Swapping side chains in a nanobody against alpha-galactosidase

The target is a flowering-plant alpha-galactosidase, possibly a single domain of it: MTKETVEILTNKEVIAVNQDPLGVQAKKVRMEGDLEIWAGPLSGYRTAVVLLNRAKMGEPTTIIANWDDLAIPPNMLMEARDLWKHETLKEPIQDKLNVNVGPHSCRMFILTPILPVA

The starting binder is a nanobody (VHH) of 123 residues: QVQLVESGGGLVQAGGSLRLSCAASESLSSFKAMGWFRQAPGPEREFVATILIGSGSTYYRNSVKGRFTISRDNAKNTVYLQMNNMKPEDTAVYYCAALLKGSDYTGGGGGYWGQGTQVTVSS

Computed backbone of the complex, before any changes:
Amino acid sequence: MTKETVEILTNKEVIAVNQDPLGVQAKKVRMEGDLEIWAGPLSGYRTAVVLLNRAKMGEPTTIIANWDDLAIPPNMLMEARDLWKHETLKEPIQDKLNVNVGPHSCRMFILTPILPVA
Amino acid sequence: QVQLVESGGGLVQAGGSLRLSCAASESLSSFKAMGWFRQAPGPEREFVATILIGSGSTYYRNSVKGRFTISRDNAKNTVYLQMNNMKPEDTAVYYCAALLKGSDYTGGGGGYWGQGTQVTVSS
């Protein structure tokens, strides 16, 4: 079992996403070949994003999730929490989430608004 | 019970400038971020600019980059929006917004809005 697989199975932040009070199931919002983007709302105007590379072998591939794909208003500034690394990106992101994802792997993020949502 | 008070709105001709102020009722160091939104006739407020209080980093909507500058004066607990080379499409009610450090959006705490100030750009 890989280190990444053990981390997913024991990851308390991923477990908390599954237990979110909003209860809305993530859905596939885009697919291009072996690359998939899944997203769903969480409580507090947050968005859960899963970036999936289904390729069996090969180099890591960049997956880009645009705010339009995620139903986030254009130009909205979001704090990104990387649930795999247990860290928040140093700078907030705007308009897109851009992540390099290895074959047969996924990455999971929570996007949180930096300012109140009206 | 944070309060935010905007001022500096008004009427300006296209190409002109205005400076908006947002005075906070407590130290700016209490906030994670402060910023500006605007609402033209229609239902939605749109993001304009943000300053992260800890780092001082600033972020803008694309349509105002190079024309608008967000800044702060920590001694006066005030955030500013300098709006230059204004266009008719900048006409809106401008709202100051702030988020307290350590805020959790679940349950609705930590975020604050001002009352808004009207900005009108005539051609």

The site takes in the target's largely hydrophobic tail, P113 to A118, along with G44, N75, L77, E79, E91, P92 and Q94. E79 and P113 lie in strands and the rest in loops. At the start, binder F37, A97, Y105 and W113 rest against the tail, and binder K32 forms a salt bridge with target E79.

Residues are numbered sequentially along each chain, not by an antibody scheme. Every structure and every change in binding described here is computed, not measured.

Problem: What does G35A, which adds a methyl group in CDR1, do to the starting design?

Solution: The mutant comes out behind in the prediction and is dropped. Alanine, like glycine, only grazes target L115, while binder F47 gains a contact with that leucine. These contacts do not explain the setback.

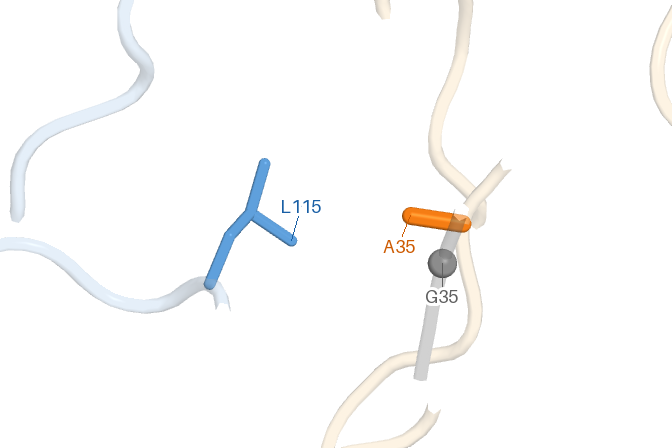
Binder swap G35A beside target L115, with the old side chain in gray, the new one in orange and the target in blue. Throughout, dashed lines are the polar contacts of just the one model drawn; the text goes by what most predictions agree on, which may be fewer bonds.

Problem: How does the starting design fare with G35I in CDR1 and Y112N in CDR3?

Solution: It ranks far worse, and neither swap is kept. Beforehand, binder G35 lightly touches target L115, and binder Y112 does the same with target P116. The mutant cannot be placed reliably on the target. Branched isoleucine may be too bulky here, but its effect cannot be separated from the loss of the tyrosine ring.

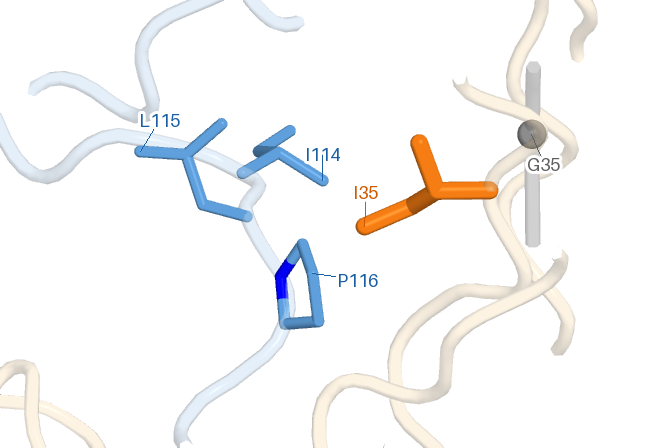
Binder swap G35I with target I114, L115 and P116.

Problem: What comes of putting a positive charge in CDR2 with S57R?

Solution: The prediction is essentially unchanged, so the starting design remains the current lead. Serine hardly reaches target E91, whereas arginine lies against it and forms a salt bridge. The charges suit each other, but the cost of shedding water and fixing a long side chain may cancel the gain.

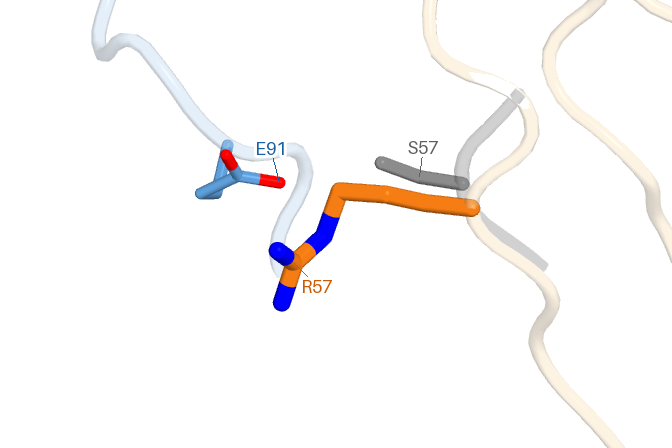
Binder swap S57R beside target E91.

Problem: Does A98T, a step up to a branched side chain in CDR3, make a difference?

Solution: The predicted effect is positive, and this mutant becomes the current lead. Threonine, like alanine, only skims target L115 and P116, so the contact changes lie elsewhere. Binder A33 now meets target I114, and binder F47 and L99 settle against target L115, while binder Y105 loses target T112. Threonine may act indirectly, adjusting how its neighbors fit the hydrophobic tail.

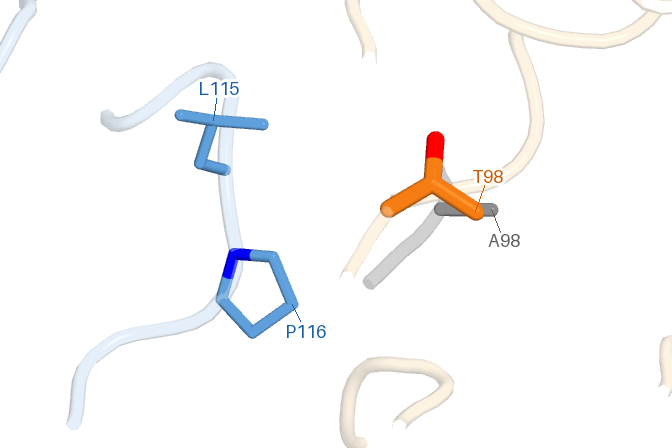
Binder swap A98T with target L115 and P116.

Problem: With A98T in place, what happens when CDR2 takes Y59E?

Solution: The mutant falls far behind in the prediction, and tyrosine stays. Its ring lies on target L77 and P92, and it hydrogen-bonds to target E91. With glutamate, no dependable model of the complex emerges. A likely reason is that the swap removes a broad packing surface and brings a negative charge near the acidic E91.

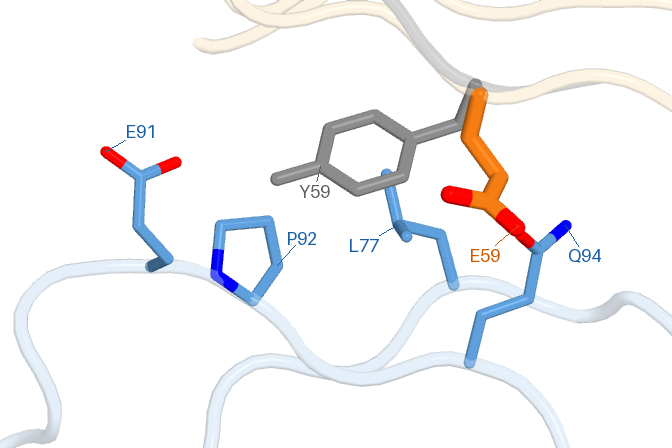
Binder swap Y59E, laid onto the earlier design's pose, with target L77, E91, P92 and Q94.

Problem: What is the effect of G35D in CDR1 together with Y112F in CDR3?

Solution: The predicted effect is strongly negative, and the current lead stands. Aspartate brushes target L115, as glycine does, and also P116, while phenylalanine fails to hold tyrosine's faint contact with P116. Binder A33, F47 and A97 lose their packing against target I114, N75 and P116, respectively. In exchange, binder F37 reaches P116, binder Y105 reaches I114, and binder S57 hydrogen-bonds to target E91. A charge beside the hydrophobic tail is a plausible cause, though neither swap is tested alone.

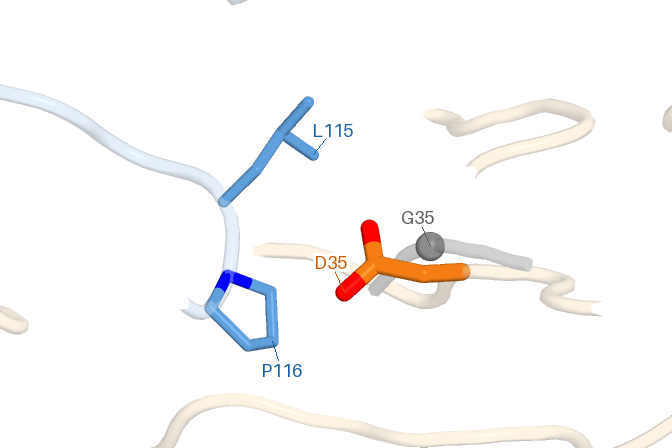
Binder swap G35D with target L115 and P116.

Problem: How does the current lead respond to two tryptophans in CDR2, S57W and Y59W?

Solution: This mutant ranks worse and is set aside. Binder W57 hydrogen-bonds to target E91 and presses against E91 and P92, far more than serine does. Binder W59 keeps target L77 and adds Q94, but gives up tyrosine's contacts with P92 and E91. Binder F47 also loses target N75, and binder T50 loses L77. The large rings may together push neighboring parts of the interface apart.

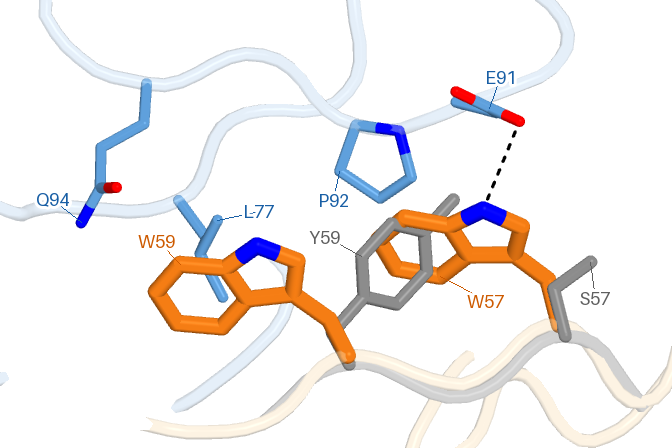
Binder swaps Y59W and S57W, with the old binder laid onto the new pose, beside target L77, E91, P92 and Q94.

Problem: What follows from shortening a CDR2 side chain with T50A?

Solution: The mutant comes out ahead in the prediction, so the current lead now carries A98T and T50A. Threonine sits against target L77 and L115, whereas alanine scarcely touches either, and binder S57 gains a hydrogen bond to target E91. The smaller, nonpolar residue may let CDR2 settle more comfortably, or spare it from burying a hydroxyl between leucines.

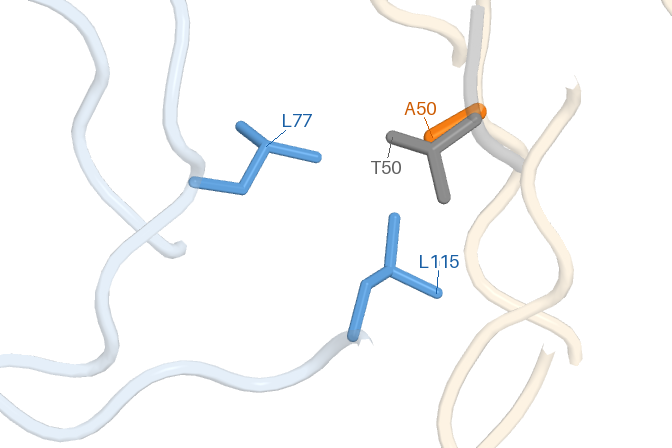
Binder swap T50A with target L77 and L115.

Problem: Where does G35S, a small polar swap in CDR1, leave this lead?

Solution: The two rank about level, and glycine is retained. Serine turns glycine's glancing touch on target L115 into real packing, but binder F37 loses its own contact with that leucine. One contact seems simply to replace another.

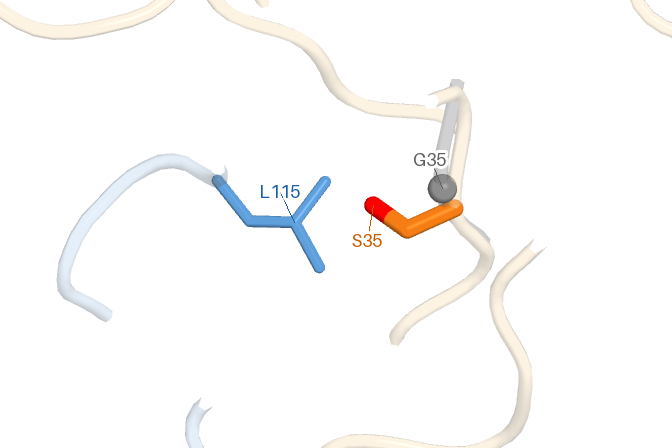
Binder swap G35S beside target L115.

Problem: Does S57H, which places an imidazole ring in CDR2, shift the prediction?

Solution: The predicted effect is neutral, and the swap is not adopted. Serine in the current lead already hydrogen-bonds to target E91, and histidine does likewise, apparently adding nothing.

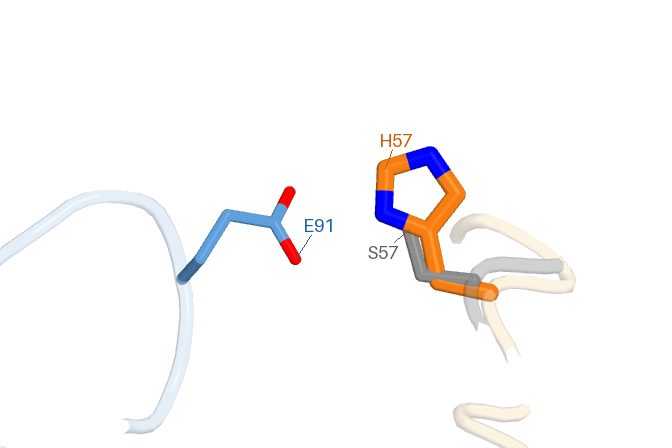
Binder swap S57H beside target E91.

Problem: What happens when G35E in CDR1 is paired with T98I in CDR3?

Solution: The pair ranks far worse and is discarded. In the current lead, binder G35 and T98 both graze target L115, and T98 also grazes target P116. The mutant's position on the target is too uncertain to read contacts from. Glutamate may force bulk and charge against the tail, but isoleucine, larger than threonine and lacking its hydroxyl, could contribute too.

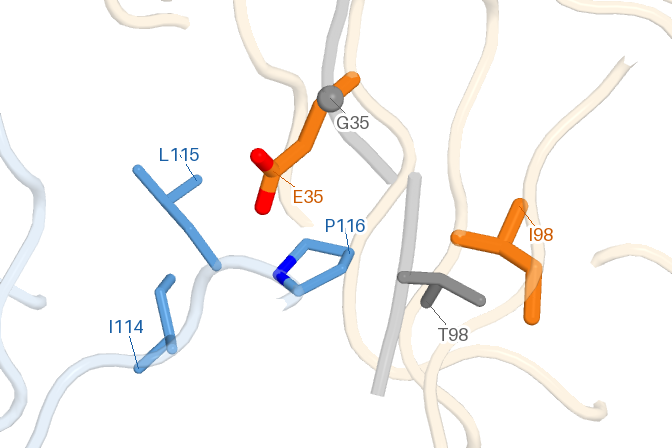
Binder swaps G35E and T98I with target I114, L115 and P116.

Problem: How does S57R fare now that A98T and T50A are present?

Solution: Once again the ranking hardly moves, and serine stays. Arginine replaces serine's hydrogen bond to target E91 with a salt bridge, and binder T106 picks up target S43. However, binder Y59 loses both its hydrogen bond to E91 and its packing against target P92. The gains and losses appear to balance.

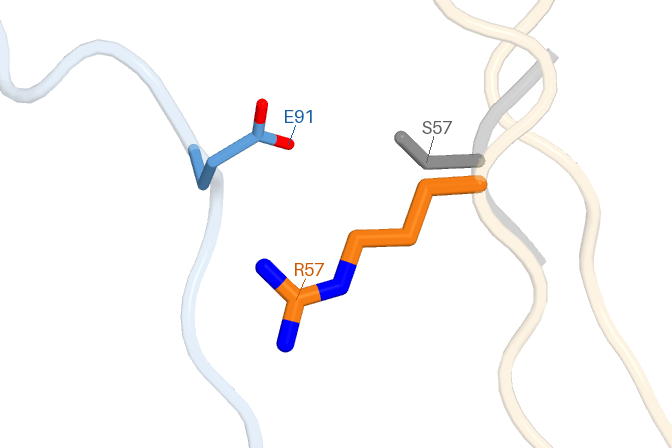
Binder swap S57R with target E91.

Problem: And what does G35A do on this same background?

Solution: This time it comes out about even in the prediction, and it is not carried forward. Alanine sits more snugly on target L115 than glycine does, binder F37 loses that leucine, and binder T106 gains target S43 and G44. The same swap ranks worse on the starting design, which suggests that tolerance for a methyl depends on the surrounding residues.

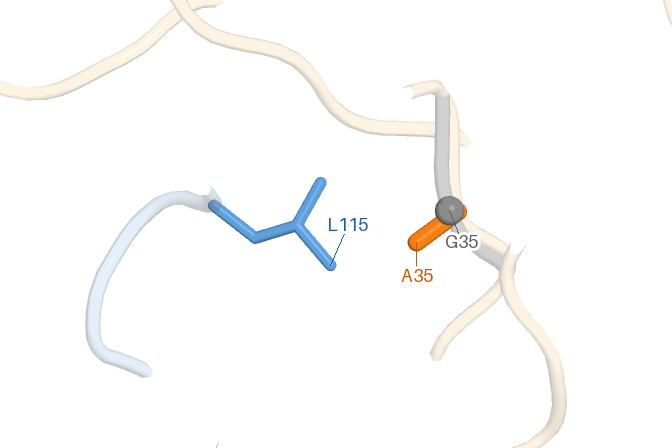
Binder swap G35A with target L115.

Problem: What about G35V, a branched hydrophobic swap at that CDR1 position?

Solution: The predicted effect is large and negative, so glycine remains. Valine packs against target L115 where glycine only brushes it, but binder F37 and L99 both lose that leucine, and the salt bridge from binder K32 to target E79 disappears. As a lone swap, this is the clearest sign that position 35 has little room, even for a hydrophobic residue.

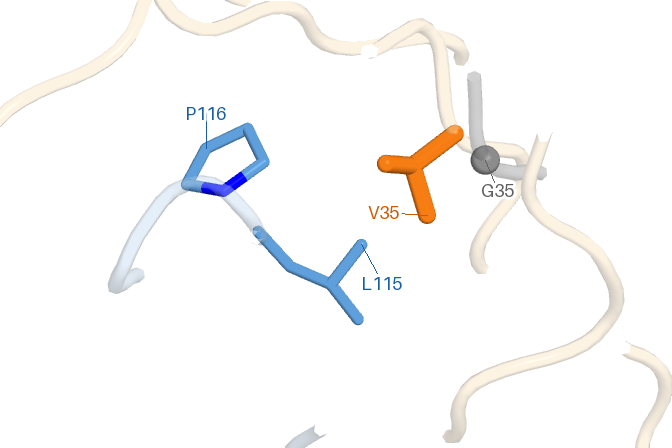
Binder swap G35V with target L115 and P116.

Problem: What results from combining L52V in CDR2 with G107L in CDR3?

Solution: The mutant ranks better and becomes the current lead. Valine keeps leucine's contact with target P92, while binder position 107 trades a faint touch on target Y45 for one on G44. Binder S55 gains a hydrogen bond to target E91, and binder Y59 moves its hydrogen bond from E91 to the backbone of P92. The shorter valine may let CDR2 reseat, but neither swap can be credited alone.

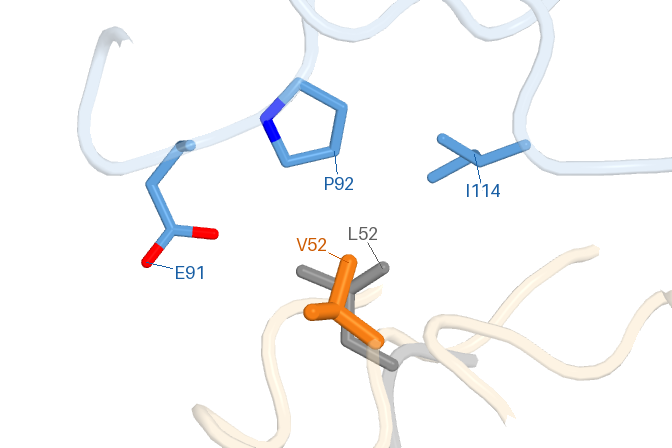
Binder swap L52V with target E91, P92 and I114.

The best design overall carries T50A, L52V, A98T and G107L, ranks far better than the start, and has a confidently predicted interface: QVQLVESGGGLVQAGGSLRLSCAASESLSSFKAMGWFRQAPGPEREFVAAIVIGSGSTYYRNSVKGRFTISRDNAKNTVYLQMNNMKPEDTAVYYCATLLKGSDYTLGGGGYWGQGTQVTVSS

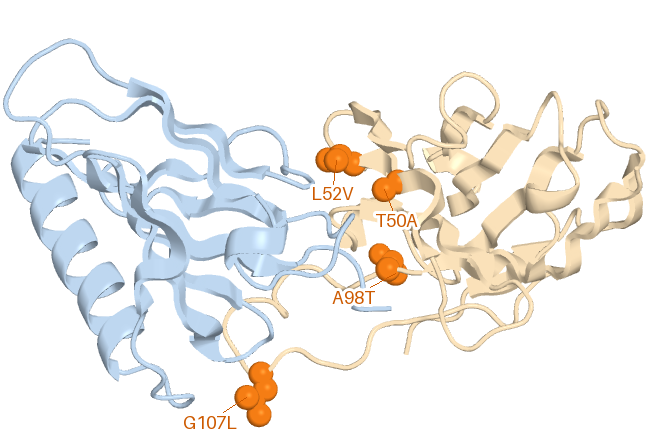
The whole final complex, with the target in pale blue, the binder in pale orange and the side chains that differ from the start as orange spheres.

The predictions favor a binder that surrounds the target's tail with nonpolar side chains. Binder A33, F37, A97, L99 and W113 together cover target I114, L115, P116 and A118. Alongside them, the positive charge of binder K32 pairs with target E79, and binder F47 rests on target N75. In CDR2, tyrosine is favored at 59, spanning target L77, P92 and Q94, with the small polar S55 and S57 hydrogen-bonding to target E91. Alanine is preferred at binder position 50 and threonine at 98, while V52 and L107 are supported only as a pair.

Binder position 35 is best left as glycine: alanine and serine at most break even, and every mutant with a branched or acidic residue there ranks far worse, though only valine is tested alone. The predictions also disfavor glutamate at 59 and paired tryptophans at 57 and 59, and offer no reward for arginine or histidine at 57. Against this target, they favor side chains that leave room for their neighbors over larger ones that add a contact while displacing others.